# A helical minibinder against a Chloroflexota nucleotidyltransferase domain-containing protein

The starting design is a 75-residue minibinder that lays two helices against its target, a nucleotidyltransferase domain-containing protein from Chloroflexota.

Target sequence: MKAMALPRQTRARPRGFPPVAKTLPPAIERLVSELKPEKIILFGSYAYGEPTPDSDVDLLIVMRTRAKAIERYVAVSNILYPRDFPVDIIVKTPKEIKDAARKKSNFFLREIMAKGKVLYERPR

Starting binder: SSFELFMYALGQVYNEYIAAGVKSKARLRHAIRQLEKLRSLAEEQLADEGDLEGLEEFKAAVEEVIAQLEEMLAQ

Predicted starting complex, target first:
């Protein structure tokens, strides 16, 4: 397996866990295998900020799904359990991302798409 | 049902943080944020589905677990 190209911020370790650079790649592999997403994007302090020992690892998963919010939450939670890092997951469909790009009030998703580090993208 | 999935998710947080005896205040604060997210999702999704009894039951359960996490934080 080739090492995943990760931001240097991931060398930091959350309180009570190994460095994110060690634990994140296997978690991404599980997410990809189970969810077959279009894209997984790292954002927040571990991508472009200054993580502290109390920072969450922030992930956006872009996937095609008809599932409601709780089903998405449970699916991801089951895949990542037991957690090897404190994680905050957002799951959006490509349509939801496209719709957010047209709305000025959704600066959060636009920032993620502009500044986030793409950790996985489905091959064409 | 959606209500059953919400209760399942709450149970996962309980097991991962409270039953496991987590001591880290950062991890306990993270657990509270996860419960707040679940509560917000339930207020939207269970209400949309018309399961108001399930919503009230879930919210009460979330508040009980949050209170226990806050007690652990005060240690």
């Amino acid at each position: 397996m080739k090492a995943m190209a990760l931001p240097r911020q991931t060398r930091a370790r959350p309180r009570g866990f190994p460095p994110v650079a060690k634990t994140l790649p296997p978690a991404i592999e599980r997410l990809v295998s189970e969810l077959k997403p279009e894209k997984i994007i790292l954002f927040g302090s571990y991508a472009y900020g200054e993580p502290t020992p109390d920072s969450d690892v922030d992930l956006l998963i872009v996937m095609r799904t008809r599932a409601k919010a709780i089903e998405r939450y449970v699916a991801v939670s089951n895949i990542l359990y037991p957690r090897d890092f404190p994680v905050d997951i957002i799951v959006k469909t490509p349509k939801e991302i496209k719709d957010a790009a047209r709305k000025k009030s959704n600066f959060f998703l636009r920032e993620i798409m502009a500044k986030g580090k793409v950790l996985y993208e489905r091959p064409r | 049902s959606s209500f059953e999935l919400f209760m399942y998710a709450l149970g996962q947080v309980y097991n991962e943080y409270i039953a496991a005896g987590v001591k880290s205040k950062a991890r306990l604060r993270h657990a509270i944020r996860q419960l707040e997210k679940l509560r917000s999702l339930a207020e939207e999704q269970l209400a949309d589905e018309g399961d108001l009894e399930g919503l009230e039951e879930f919210k009460a359960a979330v508040e009980e677990v949050i209170a226990q996490l806050e007690e652990m934080l005060a240690q």

The binder's first helix follows a target helix, with Leu5 and Phe6 against target Ile70, and Tyr8 and Gln12 hydrogen bonding to target Asn78. Its second helix sets Leu38 against target Tyr73 and makes salt bridges to target Asp56, Asp88 and Lys68.

All structures and outcomes here are computed, not measured, with each predicted complex scored at its interface. Each candidate makes swaps in the reference, the best binder so far, and is compared with it.

## Around target Ala69 and Ile70

The first candidate makes Leu41Met and Ala47Gly in the second helix. Leu41 rests on target Ala69, while Ala47 has no consistent contact. Computed binding goes up, and both swaps enter the reference. Met41 keeps target Ala69 and also reaches Ile70 and Tyr73. Its longer, flexible side chain probably fills this hydrophobic patch better, though an indirect effect of Gly47 cannot be excluded.

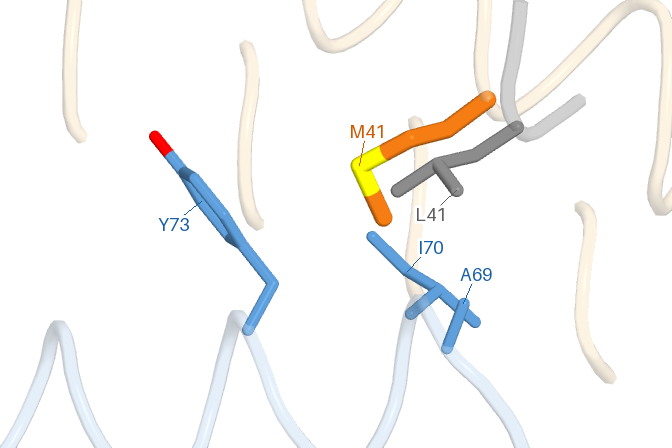
Leu41Met beside target Ala69, Ile70 and Tyr73, with the old side chain gray, the new one orange and target residues blue. Here and below, any dashes link polar atoms that lie close in one sampled model; only those that persist from model to model count as bonds in the text.

Next come Glu16Asp and Gln45Lys. Glu16, in the first helix, touches target Tyr81 and pairs with Arg83. Gln45, in the second, lies against target Lys68 and Ile70 and hydrogen bonds to the backbone of Ala69 and Ile70. The candidate is far inferior by the score, and the prediction cannot place it reliably. Lysine may sacrifice the backbone bonds while bringing positive charge near target Lys68, and the shorter aspartate may miss Arg83.

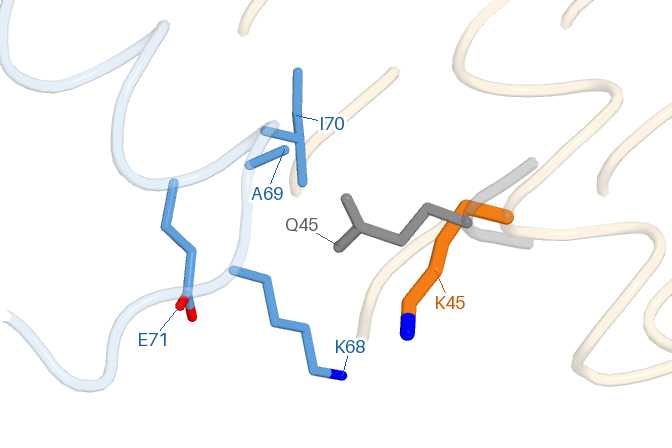
Gln45Lys with target Lys68, Ala69, Ile70 and Glu71.

## The loops and strand facing the second helix

Ala26Glu and His30Tyr alter the early part of the second helix. Ala26 touches target Arg15, and His30 hydrogen bonds to target Asp56 while leaning on Pro86 and Val87. The candidate comes out about level in the prediction, so neither swap is kept. Tyr30 hydrogen bonds to target Arg83 and the Val87 backbone. Glu26 forms a salt bridge with target Arg15 but also sits near Asp54, where repulsion may offset the gains.

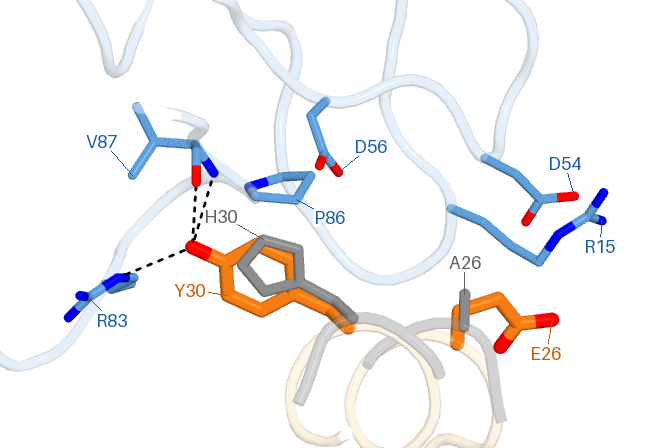
His30Tyr and Ala26Glu with target Arg15, Asp54, Asp56, Arg83, Pro86 and Val87.

Ala26Trp and Leu38Phe put aromatic rings where the binder touches target Arg15 and Tyr73, respectively. Computed binding goes down. Trp26 lies against target Asp54 and Phe38 stays on Tyr73, but polar links disappear between binder Arg33 and target Asp56, binder Gln34 and target Tyr73, and binder Lys37 and the target Ile89 backbone. The added bulk may nudge the second helix away from these partners.

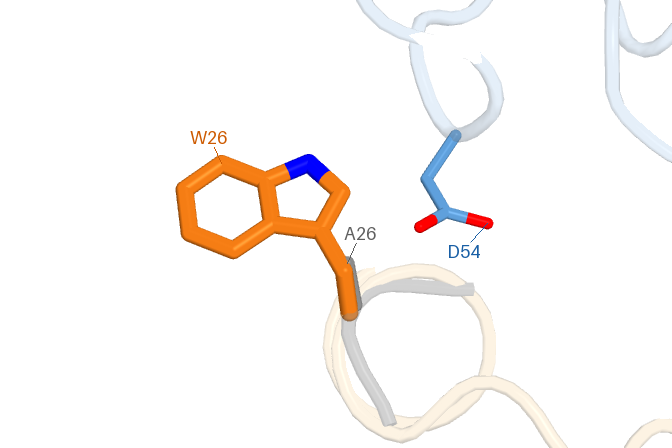
Ala26Trp near target Asp54, with the old binder laid onto the new pose.

Phe6Glu replaces a ring resting on target Ile70, and Lys37Glu replaces a side chain that pairs with target Asp88 and hydrogen bonds to the Ile89 backbone. The pair is strongly disfavored by the calculation, and no dependable binding mode emerges. Either swap could be responsible, since one puts a charge on a hydrophobic surface and the other points an acid at an acid.

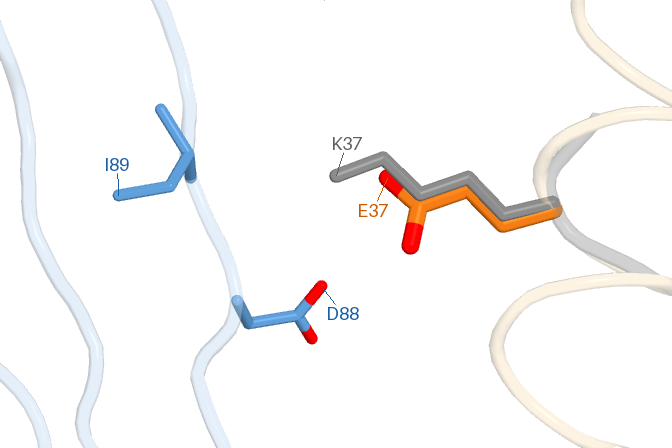
Lys37Glu with target Asp88 and Ile89, the variant laid onto the earlier design's pose.

Another candidate combines Glu16Gln, Ala26Glu and Arg27Glu. Glu16 meets target Tyr81 and Arg83, Ala26 meets target Arg15, and Arg27 lies on target Phe17. It comes out ahead in the prediction and becomes the reference. Gln16 hydrogen bonds to the target Arg83 backbone, Glu26 pairs with target Arg15, and Glu27 only grazes the target. Binder Arg29 and Arg33 also gain salt bridges to target Asp54. That added charge pairing plausibly explains the improvement, but no single swap can be credited.

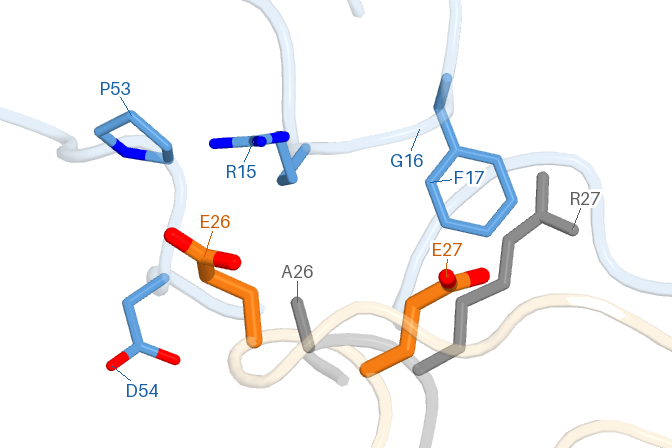
Ala26Glu and Arg27Glu with target Arg15, Gly16, Phe17, Pro53 and Asp54.

## The target surface from Tyr73 to Arg83

Gln16Arg, Arg29Tyr and Leu38Lys change the binder residues that hold target Arg83, Asp54 and Tyr73, respectively. Computed binding falls sharply. The binder adopts a different pose, in which none of the new side chains keeps a stable contact. Losing a salt bridge and bringing a charge into the hydrophobic center probably both count against the previous arrangement.

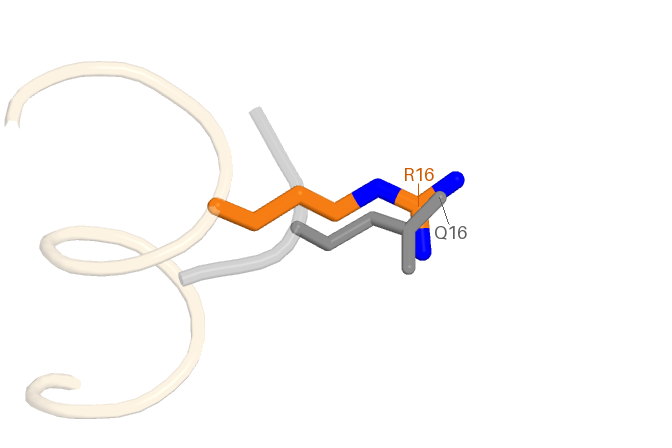
Gln16Arg, with the old binder laid onto the new pose and no target residue close enough to draw.

Gln16Arg is then paired with Tyr8Ile. Gln16 bonds to the target Arg83 backbone, while Tyr8 covers target Val74 and hydrogen bonds to Asn78. This candidate comes out far behind in the prediction. Arg16 finds hydrogen bonds to target Ser77 and Asn78, but Ile8 makes no lasting contact. Binder Gln12 loses its bond to target Ser77, and binder Arg29 its bridge to target Asp54. Isoleucine is probably too short to stand in for the tyrosine, and arginine may compete with Gln12.

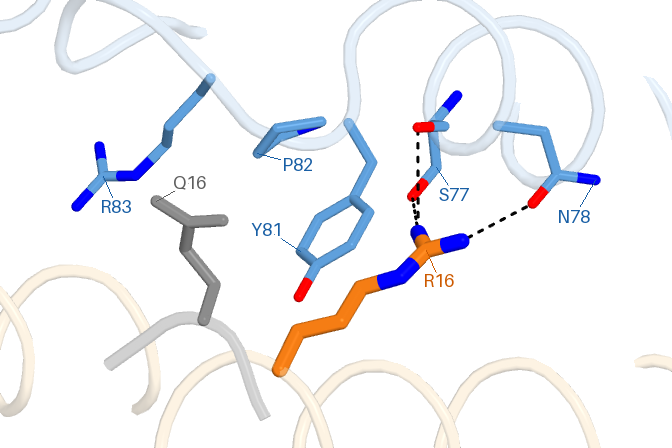
Gln16Arg with target Ser77, Asn78, Tyr81, Pro82 and Arg83.

Gln12Arg and Met41Trp enlarge a residue on each helix. Gln12 hydrogen bonds to target Ser77 and Asn78, and Met41 sits among target Ala69, Ile70 and Tyr73. The result is far inferior by the score, with the binder's placement uncertain. A rigid indole may not fit where leucine and methionine do, and arginine cannot accept hydrogen bonds as the glutamine amide can.

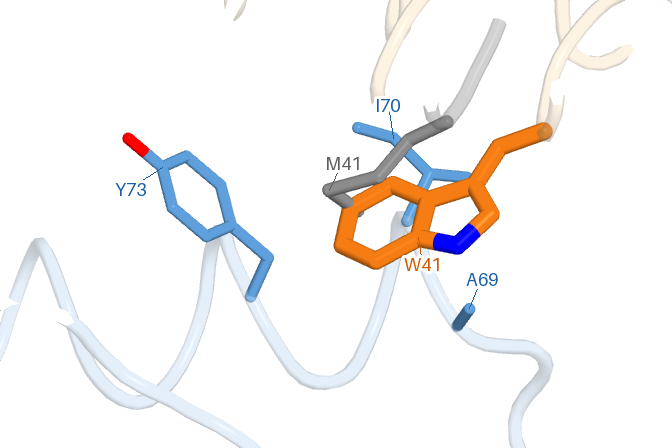
Met41Trp with target Ala69, Ile70 and Tyr73.

Tyr8Arg and Leu38Tyr replace the binder's ring on target Val74 and Asn78 and its leucine on target Tyr73. The calculation strongly disfavors them. The pose shifts, with Tyr38 touching target Ile70 and Tyr73 and Arg8 finding no steady partner. Binder Ala9 moves from target Tyr73 to Ile70, and hydrogen bonds to target Ser77 and the Arg83 backbone are lost, suggesting that the first helix slides along the target.

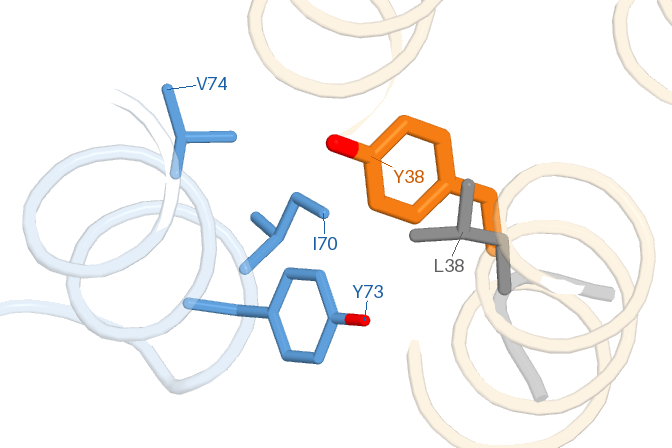
Leu38Tyr with target Ile70, Tyr73 and Val74.

Tyr8Met with Leu38Tyr revisits the same contacts on target Val74, Asn78 and Tyr73, now with an uncharged residue at binder position 8. Computed binding again drops steeply. Met8 fails to engage, Tyr38 again touches target Ile70 and Tyr73, and the same neighboring contacts are lost. Arginine's charge is therefore unlikely to explain the previous result alone. The missing Tyr8 ring, the larger residue at 38, or both are likelier causes.

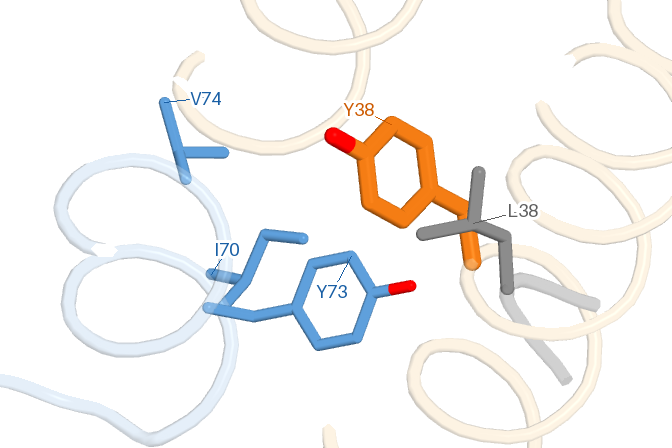
Leu38Tyr beside target Ile70, Tyr73 and Val74.

## The second helix and its polar partners

His30Phe, Arg33Gln and Leu38Trp run along the second helix. His30 hydrogen bonds to target Asp56, Arg33 bridges target Asp54 and Asp56, and Leu38 rests on target Tyr73. The candidate lands far behind in the prediction, without a trustworthy pose. Phenylalanine's ring cannot make histidine's hydrogen bond and glutamine has no charge, so the hold on the acidic loop is expected to weaken. Tryptophan may also crowd the center.

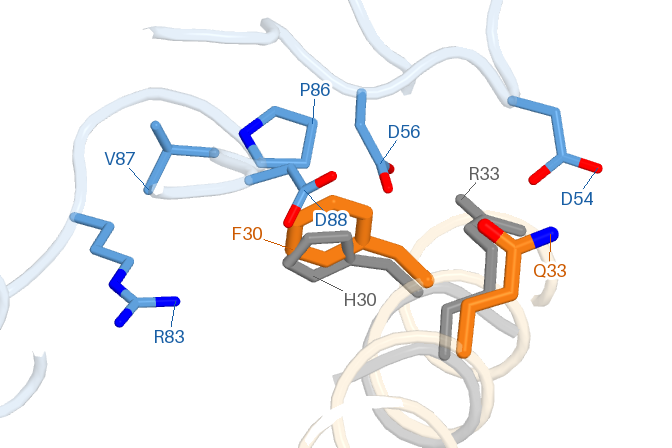
His30Phe and Arg33Gln near target Asp54, Asp56, Pro86 and Val87, the variant laid onto the earlier design's pose.

Gln12Asn, Arg29Trp and Gln45Arg span the interface. Gln12 bonds to target Ser77 and Asn78, Arg29 to target Asp54, and Gln45 to the target backbone at Ala69 and Ile70. The set is heavily disfavored by the calculation, which settles on no clear complex. Asparagine may be too short, tryptophan cannot form the salt bridge, and arginine, like lysine before it, may be repelled by target Lys68.

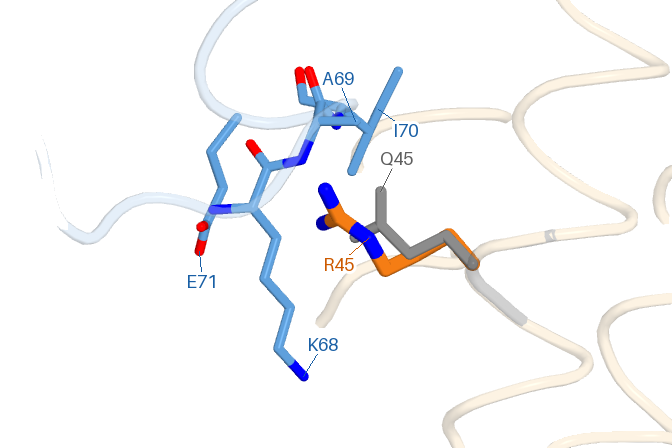
Gln45Arg with target Lys68, Ala69, Ile70 and Glu71, the variant laid onto the earlier design's pose.

Ser24Phe, Lys37Arg and Leu38Gly follow. Ser24, in a binder loop, just brushes target Arg15, Lys37 holds target Asp88 and Ile89, and Leu38 meets target Tyr73. Computed binding goes down a long way, and the pose is too uncertain to read contacts from. Glycine removes a packing side chain and may loosen the helix. Whether arginine alone could replace Lys37 stays open.

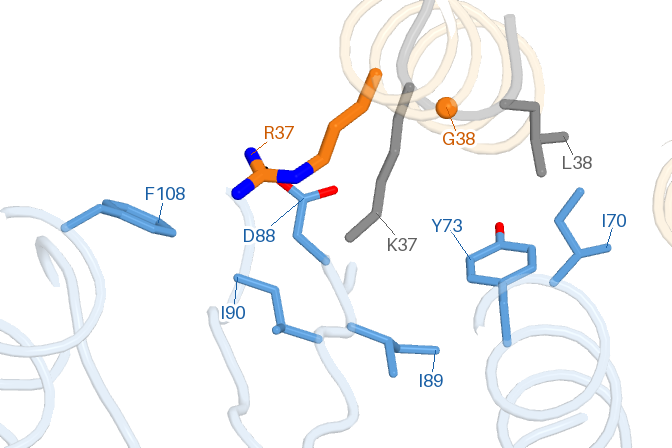
Lys37Arg and Leu38Gly with target Ile70, Tyr73, Asp88, Ile89, Ile90 and Phe108.

Tyr17Phe and Leu38Pro change a first-helix residue that skims target Arg83 and Pro86, and the leucine on target Tyr73. This candidate is greatly inferior by the score. The binder docks differently, and neither new residue holds on to the target. Proline in the middle of a helix is the likelier cause, since it interrupts the backbone hydrogen bonds, although the swaps are not separated.

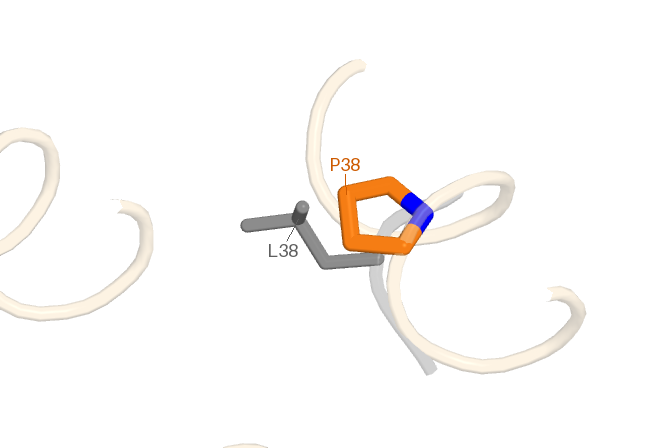
Leu38Pro, with the old binder laid onto the new pose and no target residue near enough to show.

His30Tyr is now combined with Leu35Ala. His30 bonds to target Asp56 and touches Pro86 and Val87, while Leu35 has no regular target contact. The candidate is favored by the calculation, and both swaps are kept. Tyr30 lies against target Asp56, Arg83, Pro86 and Val87, hydrogen bonding to Arg83 and the Val87 backbone. Binder Gln34 gives up its own bond to that backbone, and binder Lys37 gains contact with target Tyr73.

The larger ring and its hydroxyl seem to suit this site, even though binder Glu26 ends up near the like charge of target Asp54. His30Tyr gave no net gain in its earlier pairing, however, so the changed background or Leu35Ala may matter. The contacts do not settle which.

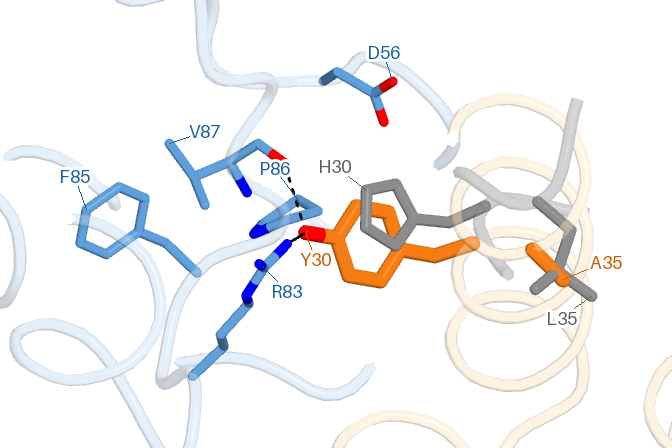
His30Tyr and Leu35Ala with target Asp56, Arg83, Phe85, Pro86 and Val87.

## The whole interface

This last reference is the best design overall, far superior to the start by the score and with a confidently predicted interface. It carries Glu16Gln, Ala26Glu, Arg27Glu, His30Tyr, Leu35Ala, Leu41Met and Ala47Gly.

Final binder: SSFELFMYALGQVYNQYIAAGVKSKEELRYAIRQAEKLRSMAEEQLGDEGDLEGLEEFKAAVEEVIAQLEEMLAQ

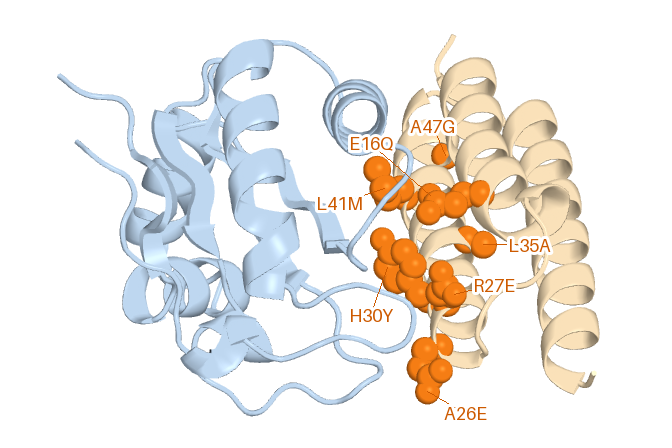
The final complex, with the target pale blue, the binder pale orange and side chains that differ from the start as orange spheres.

Because swaps always come in groups, preferences at single positions are inferences. The predictions favor a close-fitting hydrophobic center, with binder Leu5, Phe6, Ala9, Leu38 and a flexible Met41 covering target Ala69, Ile70 and Tyr73. Around it they favor hydrogen-bonding side chains: tyrosines at binder positions 8 and 30, and glutamines at 12, 16, 34 and 45. They also favor positive residues at binder positions 29, 33 and 37, facing target Asp54, Asp56 and Asp88.

The calculation disfavors candidates that remove binder Tyr8, resize Gln12, put a positive charge at 16 or 45, or give up the salt bridges to those aspartates. It most often disfavors changes to the center: every candidate with an aromatic ring, lysine, glycine or proline in place of binder Leu38 comes out behind.